# A nanobody at the histidine-bearing strand of a DUF2794 protein

A histidine at the end of a short strand was the landmark of this site, touched by all three CDR loops of the starting nanobody. It belonged to the target, a DUF2794 domain-containing protein from Alphaproteobacteria. Every structure and every change in binding described here came from computation, with nothing measured at the bench.

Target sequence: MLAQGESENVSQRAPQRGGATVFSRAELSKIFSIYGQFVAAGEWRDYAIDHLRDAAVFSVFRRASEMPLYRIEKRPKLAARQGAWVVVSMSGAILKRGHDLAQVLRVFDRKRLRLAD

Starting nanobody: EVQLVESGGGLVQAGGSLRLSCAASGFTLSNSIMGWYRQAPGKQRVVVASIYGDWLTNYSNSVKGRFTISRDNAKNTVYLQMNSLKPEDTAVYYCAKTLTFRALALTGPVDYWGQGTQVTVSS

Structure prediction before any mutation:
């Protein structure tokens, strides 16, 4: 790639790593706790984990061949603003954003209550 | 530059075992999504196994219970332990760095491929 002229301070920044944003084990443990509840309820059947440059994304699927129902996104560049964590619906709407993953994941508490009905 | 170099292939009798190694350079393996793929003569390259971290693994149905994917982050190396080999396991085996780990669908975009190592299982 010969696009090196686009980097204003190339010598002062560490080289970018493909898929540099990842989930920690503790973060995934919290996400899998919610995921397991929805699998047990028959609502979610598959997931995907994507490592992107500016985000790590956990997608949940009703069925393996369908579009994701929700995405749980870690965006470190937003940590100092509205928080690094975002839950996004299939339509792209932001359902909850925040600094603390456990709090953001509580958006699913309301949906879990509806599923129990 | 990212490089993936496979080794450990060879000729083995049915029922035997081989251990493939994939030495990675140009990136840190510890937080990468990695996989093993294989391509039999005249067929498409298909996923065999994938690994995320040291705790999430997935396998094609044809190899479950016989193959084990693992990694050694200190050596920046991914392994595929292949046991109870069958003639239908004959293929070129490729190491891959991928962008996606899927729980049920074993496919996803591949970022980098290795050069491959031949495994031949004789009856």
């Amino acid at each position: 790639m010969l696009a090196q002229g686009e980097s204003e301070n190339v010598s002062q920044r560490a080289p970018q790593r493909g898929g540099a944003t990842v989930f920690s084990r503790a973060e995934l443990s919290k996400i899998f706790s919610i995921y397991g509840q929805f699998v047990a309820a028959g609502e979610w059947r598959d997931y995907a984990i994507d490592h992107l440059r500016d985000a790590a994304v956990f997608s949940v699927f009703r069925r393996a061949s369908e579009m994701p129902l929700y995405r749980i996104e870690k965006r470190p560049k937003l940590a100092a603003r509205q928080g690094a964590w975002v839950v996004v619906s299939m339509s792209g709407a932001i359902l909850k954003r925040g600094h603390d993953l456990a709090q953001v994941l509580r958006v699913f508490d309301r949906k879990r209550l509806r599923l129990a009905d | 530059e990212v490089q993936l170099v496979e080794s450990g292939g060879g000729l083995v009798q049915a029922g035997g075992s081989l251990r493939l190694s994939c030495a990675a350079s140009g990136f840190t393996l510890s937080n990468s999504i990695m996989g093993w793929y294989r391509q039999a003569p005249g067929k498409q390259r298909v996923v065999v196994a994938s690994i995320y971290g040291d705790w999430l693994t997935n396998y094609s149905n044809s190899v479950k219970g016989r193959f084990t994917i693992s990694r050694d982050n200190a050596k920046n190396t991914v392994y595929l332990q292949m046991n109870s080999l069958k003639p239908e396991d004959t293929a070129v085996y490729y190491c891959a760095k991928t962008l996606t780990f899927r729980a049920l669908a074993l496919t996803g975009p591949v970022d980098y491929w290795g050069q491959g190592t031949q495994v031949t299982v004789s009856s």

Numbering runs sequentially along each chain and follows no antibody scheme. All mutations were in the binder, and a script chose them, each time building on the best design so far, the working design.

At the start, CDR3 ran alongside the target strand from Asp46 to His51. Binder Leu99, Phe101 and Ala103 made backbone hydrogen bonds to target His51, Ile49 and Tyr47, respectively. From CDR2, Tyr52 reached target Phe23, Leu28, Ile49 and His51, while binder Asp54, Trp55 and Leu56 met the target's helical residues Arg25, Leu28 and Phe32.

## 1. Leu104→Arg

Leu104→Arg, in CDR3, ranked about level with the starting design, which was kept. The pose shifted, but arginine lay against target Asp46 and hydrogen-bonded to it through the backbone, just as leucine had. The added positive charge produced no salt bridge.

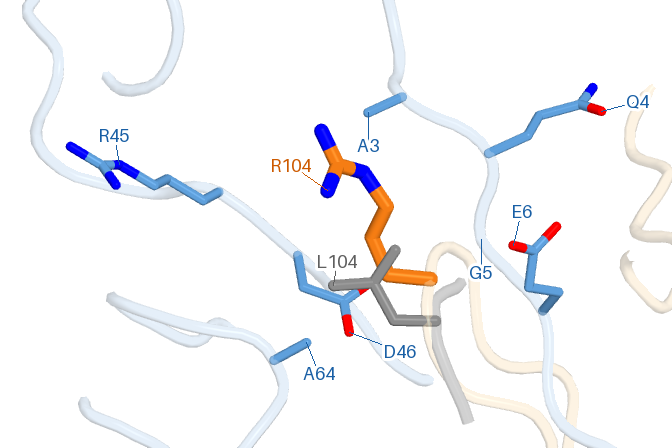
Leu104→Arg near target Arg45, Asp46 and Ala64, with the old side chain in gray, the new one in orange and target residues in blue. Only one of the repeated predictions is pictured each time, with dashes for its possible hydrogen bonds; a bond that most other predictions lack is treated as absent in the text.

## 2. Phe101→Met

With Phe101→Met in CDR3, predicted affinity was essentially unchanged, so phenylalanine stayed. Methionine kept the backbone bond to target Ile49 but lost the packing against target Tyr47. In the shifted pose, binder Asn58 and Ala103 gained hydrogen bonds to target Tyr47 and Asp46, respectively, which may have offset that loss.

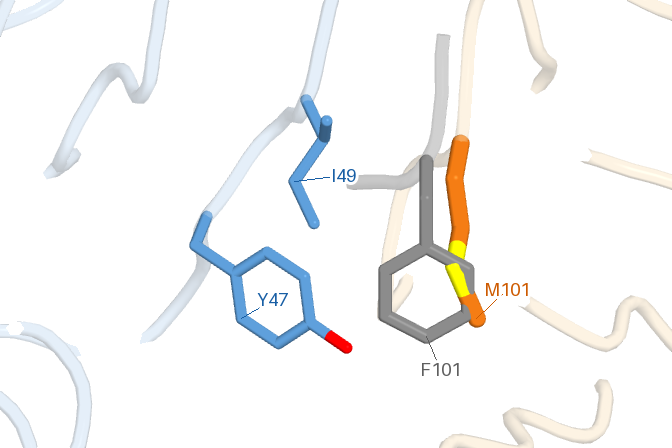
Phe101→Met beside target Tyr47 and Ile49.

## 3. Asn31→His, Ile33→Tyr, Leu99→Asp

Combining Asn31→His and Ile33→Tyr in CDR1 with Leu99→Asp in CDR3 gave a variant that ranked far worse and was dropped. The original CDR1 residues had rested on target Val22 and His51, and Leu99 had paired with the backbone of that same histidine. No reliable pose emerged, so contacts could not show which mutation did the damage.

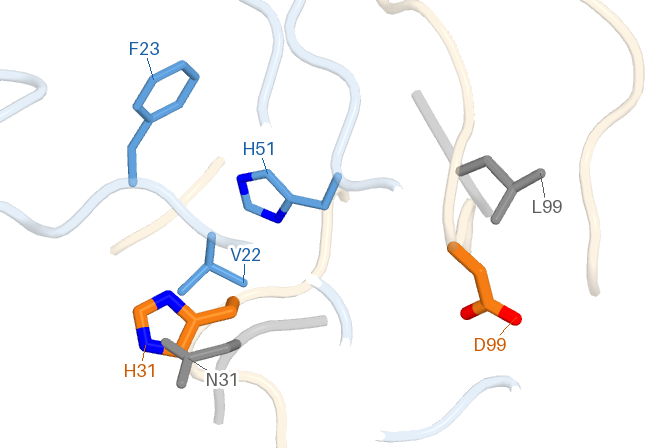
Asn31→His and Leu99→Asp with target Val22, Phe23 and His51.

## 4. Leu99→Tyr, Thr100→Arg, Asp111→Glu

The CDR3 set Leu99→Tyr, Thr100→Arg and Asp111→Glu outperformed the starting design in silico and became the working design. In a shifted pose, Tyr99 kept the backbone bond to target His51 and added packing against target Ala14 and Leu52. Where threonine had hydrogen-bonded to target Asp50, Arg100 formed a salt bridge and also reached target Ala48. Glu111 touched target Gln16, whereas the shorter aspartate had lacked a steady partner. Longer side chains plausibly covered more of the surface, but the gain could not be assigned to any one of them.

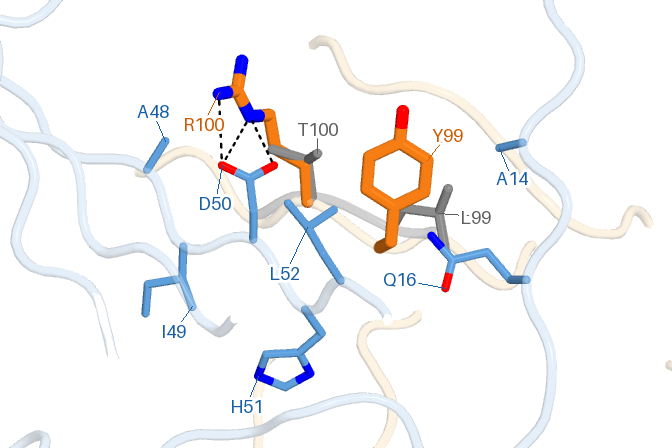
Leu99→Tyr and Thr100→Arg with target Ala14, Ala48, Asp50, His51 and Leu52.

## 5. Arg100→Lys

Predicted affinity was far lower with Arg100→Lys, and arginine was retained. It had lain across target Ala48 and Asp50, while the lysine variant could not be placed with confidence. Since both side chains are positive, charge alone was apparently insufficient. Arginine's flat guanidinium group, which can both pack and donate several hydrogen bonds, may have suited this spot better.

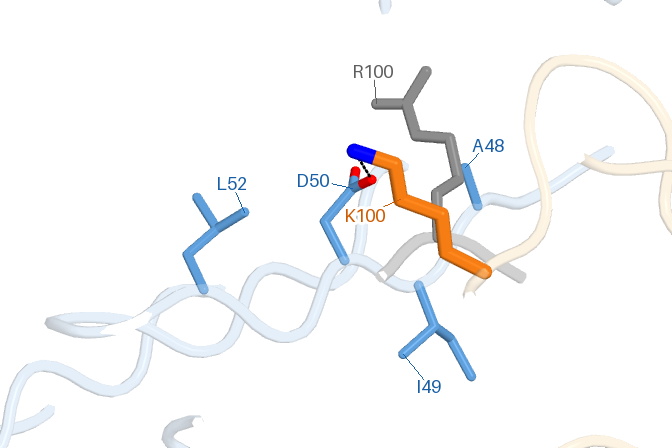
Arg100→Lys beside target Ala48, Ile49, Asp50 and Leu52.

## 6. Ala105→Asn

Ala105→Asn, further along CDR3, made no real difference to the ranking and was not adopted. Alanine had only grazed target Asp46. Asparagine hydrogen-bonded to it, but through the backbone, so the new amide side chain seemed to add little.

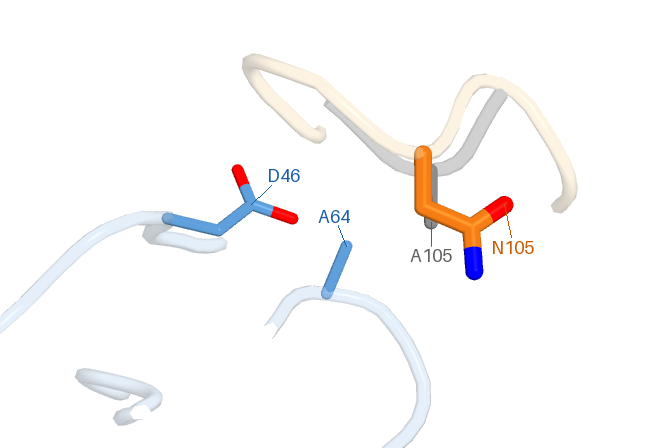
Ala105→Asn near target Asp46 and Ala64.

## 7. Ala103→Pro

The CDR3 variant Ala103→Pro ranked higher and was carried forward. Alanine's backbone had hydrogen-bonded to target Asp46 and Tyr47. Proline, which has no backbone NH, kept only the packing against that tyrosine. As the pose shifted, binder Phe101 gained packing against target Ile49, while the binder lost its Asp54 salt bridge to target Arg25 and the backbone bonds from its Asn31 and Leu104.

Those contacts alone did not explain an improvement. One possibility is that proline's ring held the loop in a shape that suited the strand.

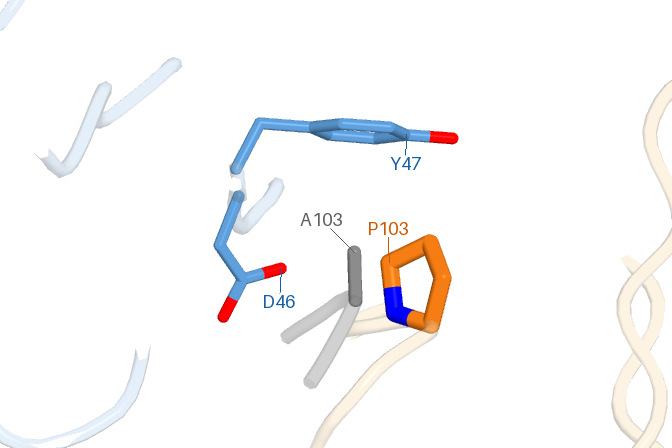
Ala103→Pro beside target Asp46 and Tyr47.

## 8. Asn31→Asp, Trp55→Ser, Phe101→Arg

With a mutation in each CDR, Asn31→Asp, Trp55→Ser and Phe101→Arg, the variant underperformed badly in silico and was discarded. Asn31 had been marginal, but Trp55 had covered target Arg25 and Leu28, and Phe101 had covered target Tyr47 and Ile49. Trading both aromatic rings for polar groups probably removed useful hydrophobic packing, though there was no trustworthy pose to confirm it.

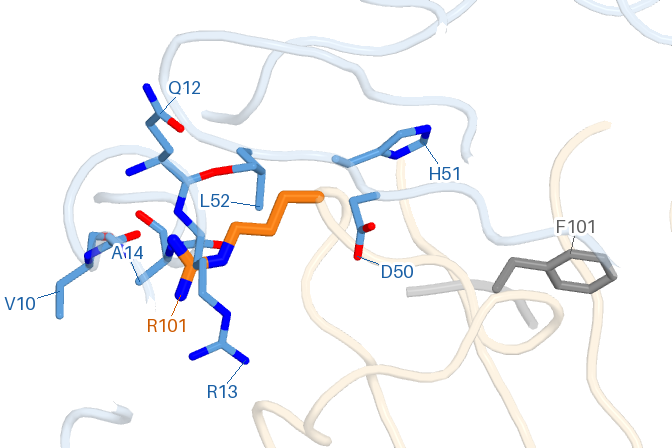
Phe101→Arg, with the variant laid onto the earlier pose, near target Arg13, Ala14, Asp50, His51 and Leu52.

## 9. Tyr52→Glu, Tyr99→His, Arg100→Tyr, Arg102→Asn

Tyr52→Glu in CDR2, together with Tyr99→His, Arg100→Tyr and Arg102→Asn in CDR3, ranked far lower and was rejected. The binder took a different pose. Glu52 hydrogen-bonded to target Tyr47, abandoning tyrosine's contacts with target Phe23, Leu28 and His51. His99 bonded to target Asp50 in place of the His51 backbone, and Tyr100 lay against target Ala48, Phe61 and Ala64. Asn102 hardly reached the target. Both arginine salt bridges, to target Asp50 and Asp46, were gone, and the new contacts apparently failed to compensate.

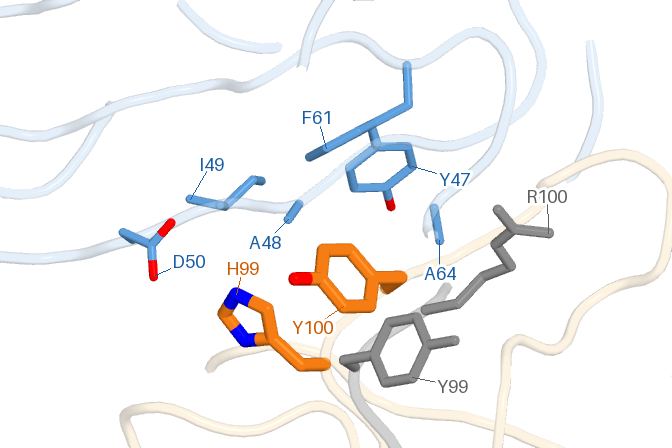
Tyr99→His and Arg100→Tyr with target Ala48, Asp50, Phe61 and Ala64.

## 10. Tyr52→Met, Leu56→Asp, Leu104→Glu

Tyr52→Met, Leu56→Asp and Leu104→Glu together left predicted affinity much lower, and none was kept. The old residues had touched target His51, Phe32 and Asp46, respectively. In a different pose, Met52 lay on target Met67 and Pro68, Asp56 paired with target Arg71, and Glu104 met target Leu52. Carboxylates would be poor partners for the original phenyl ring and aspartate, which may have encouraged the move, as may the loss of Tyr52.

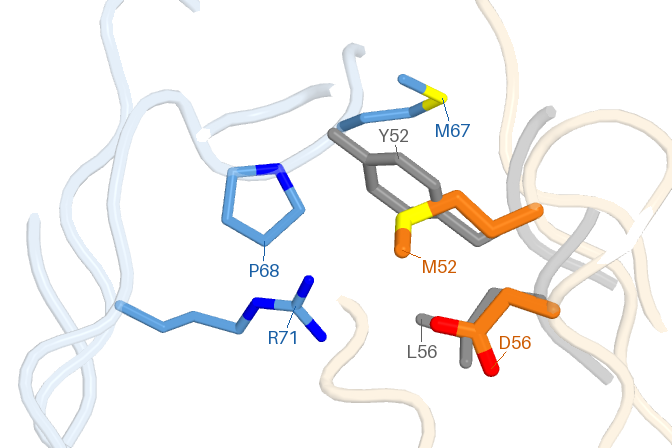
Tyr52→Met and Leu56→Asp with target Met67, Pro68 and Arg71.

## 11. Thr57→Ala

Thr57→Ala, in CDR2, ranked on a par with the working design, which stayed as it was. Neither side chain made lasting contact with the target, consistent with a position outside the interface.

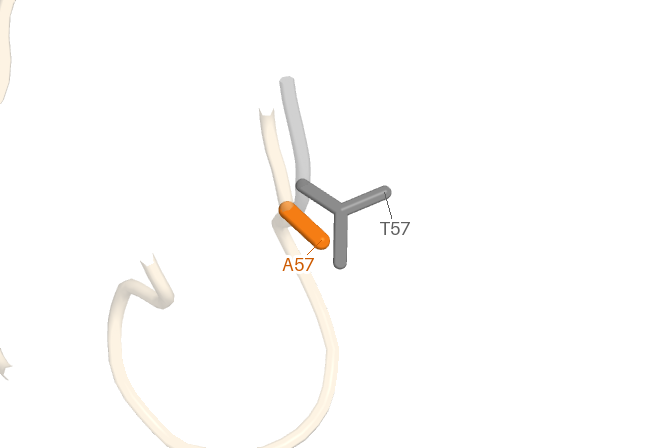
Thr57→Ala, with no target residue near enough to be drawn.

## 12. Tyr52→Asn

On its own, Tyr52→Asn ranked far worse, so tyrosine remained. It had packed against target Leu28, Ile49 and His51 while hydrogen-bonding to that histidine and to the backbone of target Phe23. The asparagine variant yielded no dependable pose. A short amide can form hydrogen bonds, but it presumably lacked the reach and ring surface to bridge helix and strand.

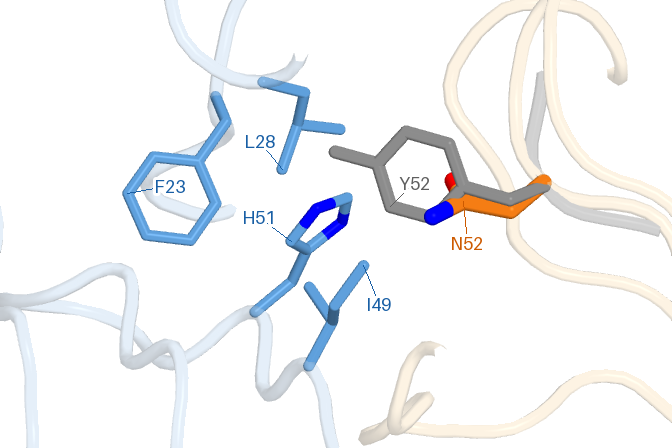
Tyr52→Asn, with the variant laid onto the earlier pose, among target Phe23, Leu28, Ile49 and His51.

## 13. Tyr52→Phe, Arg100→Thr, Phe101→Met, Pro103→Gly

A variant carrying Tyr52→Phe, Arg100→Thr, Phe101→Met and Pro103→Gly underperformed by a wide margin in silico and was set aside. Lacking the hydroxyl, Phe52 still touched target Leu28 and His51 but made no hydrogen bonds. Thr100 offered target Asp50 a hydrogen bond in place of the salt bridge. Met101 and Gly103 bonded to the strand through their backbones, yet neither packed against target Tyr47. Backbone bonds regained at binder positions 103 and 104 seemingly could not replace the lost side-chain contacts.

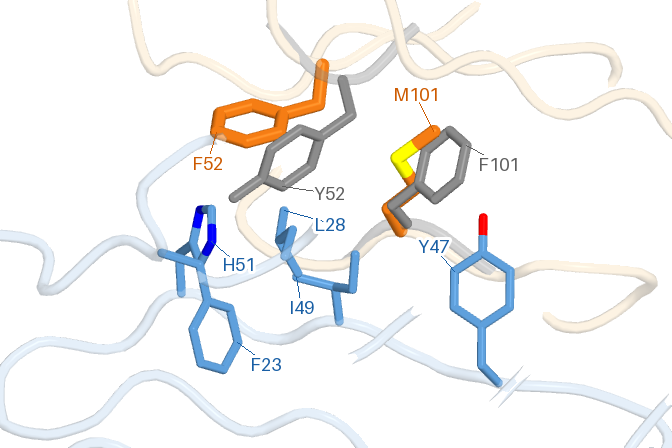
Tyr52→Phe and Phe101→Met with target Phe23, Leu28, Tyr47, Ile49 and His51.

## 14. Thr57→Ala, Thr98→Ser, Leu104→Arg, Pro109→Asp

With Thr57→Ala in CDR2 and Thr98→Ser, Leu104→Arg and Pro109→Asp in CDR3, predicted affinity was higher, and all four entered the working design. None of the new residues touched the target steadily, and position 104 gave up its packing against target Asp46. Binder Asn31 settled onto target Val22, but Tyr99 left target Leu52, and Arg102 lost both its salt bridge to target Asp46 and its contact with target Phe61.

The contacts did not account for this gain. Thr57→Ala and Leu104→Arg had each been neutral alone in earlier designs, so the other mutations, or the combination, may have acted through loop shape.

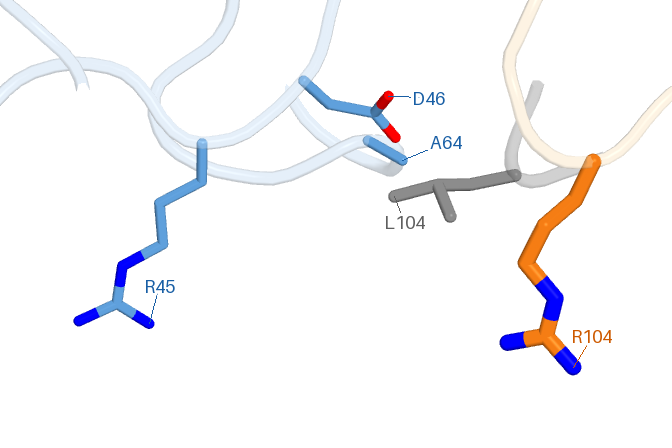
Leu104→Arg near target Arg45, Asp46 and Ala64.

## 15. Arg100→Ser, Phe101→Leu, Pro103→Ala, Glu111→Asp

The CDR3 combination Arg100→Ser, Phe101→Leu, Pro103→Ala and Glu111→Asp ranked much lower and went no further. Ser100 hydrogen-bonded to target Ile49 and Asp50 without arginine's packing. Leu101 no longer packed against target Ile49, Ala103 only brushed target Tyr47, and position 111 lost a faint contact. Binder Arg102 took over the salt bridge to target Asp50, but Tyr52 lost part of its hold on target Ile49 and His51. The smaller side chains probably left the strand less well covered.

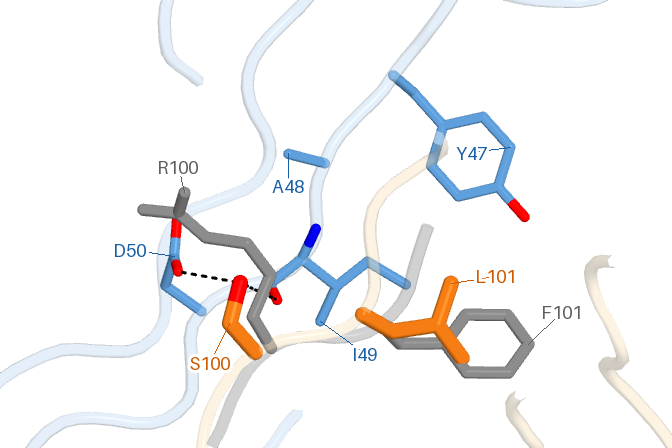
Phe101→Leu and Arg100→Ser along target Tyr47, Ala48, Ile49 and Asp50.

## 16. Arg100→Asn

Arg100→Asn alone gave far lower predicted affinity, and arginine again stayed. Asparagine still touched target Asp50, but it formed no salt bridge and did not reach target Ala48. Taken with the lysine result, this suggested that arginine's advantage lay in charge and shape together.

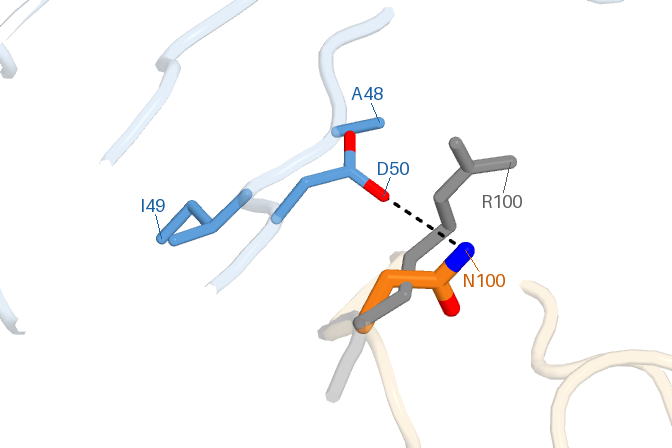
Arg100→Asn beside target Ala48, Ile49 and Asp50.

## 17. Tyr52→Ser, Phe101→Ile, Glu111→Lys

The variant with Tyr52→Ser, Phe101→Ile and Glu111→Lys ranked much worse, leaving the working design unchanged. Its pose was too uncertain to interpret. Glu111 had scarcely reached target Pro15, whereas Tyr52 and Phe101 had both packed against target Ile49, so the missing rings seemed a likelier cause than the charge reversal.

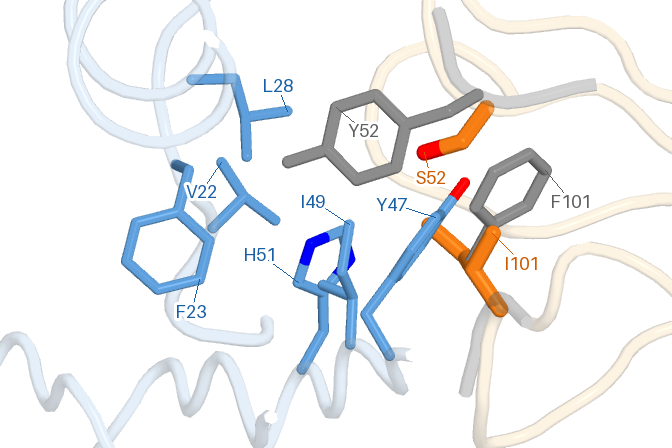
Tyr52→Ser and Phe101→Ile with target Phe23, Leu28, Tyr47, Ile49 and His51.

## 18. Tyr99→Ser, Pro103→Ala, Arg104→Gly

Tyr99→Ser, Pro103→Ala and Arg104→Gly, all in CDR3, together underperformed heavily in silico and were not kept. Ser99 retained the backbone bond to target His51 but exchanged packing against target Asp50 for a hydrogen bond to target Arg13. In the shifted pose, Ala103 and Gly104 gained backbone bonds, and salt bridges to target Arg25 and Asp46 returned. However, binder Arg100 and Phe101 lost their packing against target Ala48 and Ile49. Poorer packing and a floppier loop may have outweighed the polar gains.

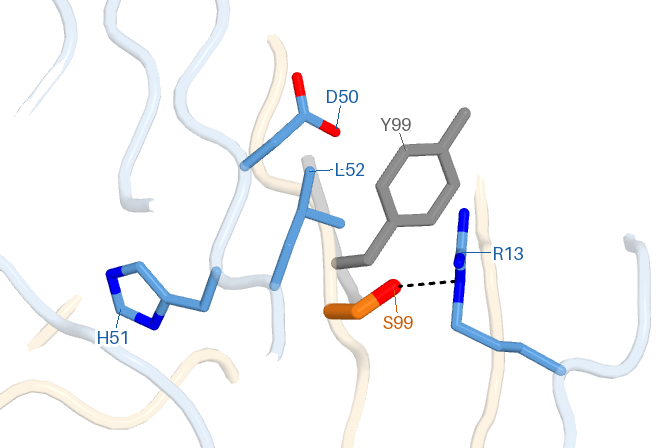
Tyr99→Ser with target Arg13, Asp50, His51 and Leu52.

## The final design and what this target wants

The best design overall was variant 14, which ranked far better than the start and had a confidently predicted interface. It carried Thr57→Ala, Thr98→Ser, Leu99→Tyr, Thr100→Arg, Ala103→Pro, Leu104→Arg, Pro109→Asp and Asp111→Glu.

Final sequence: EVQLVESGGGLVQAGGSLRLSCAASGFTLSNSIMGWYRQAPGKQRVVVASIYGDWLANYSNSVKGRFTISRDNAKNTVYLQMNSLKPEDTAVYYCAKSYRFRPRALTGDVEYWGQGTQVTVSS

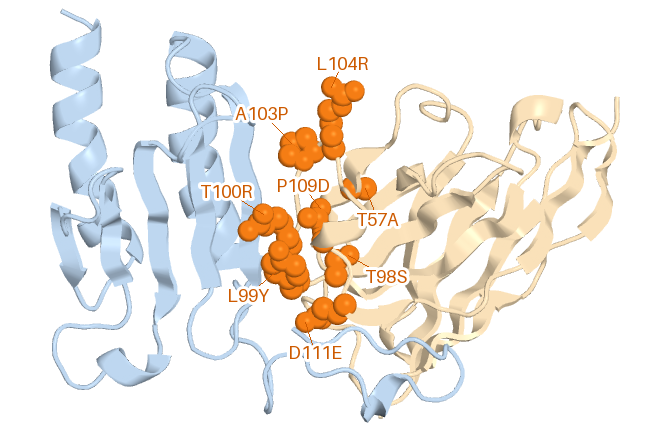
The whole final complex, with the target in pale blue, the binder in pale orange and side chains that differ from the start as orange spheres.

The predictions favored a binder that paired its CDR3 backbone with the target strand and covered that strand with side chains. Single mutations gave the clearest support to three binder residues: Tyr52, with a ring and hydroxyl between helix and strand; Arg100, spanning target Ala48 and Asp50; and Pro103, a rigid residue against target Tyr47.

The favored design also had aromatics at binder positions 99 and 101, and hydrophobic Trp55 and Leu56 on the target helix. Evidence for these came mostly from combined mutations, and methionine was tolerated at 101 early on. Binder positions 57, 104 and 105 accepted the single substitutions tried.

The predictions argued against replacing Tyr52, exchanging Arg100 even for lysine, or swapping several packing residues for small or charged ones. They also gave little reason to chase polar contacts with target Asp46 or Arg25 at the expense of packing along target Tyr47, Ala48 and Ile49.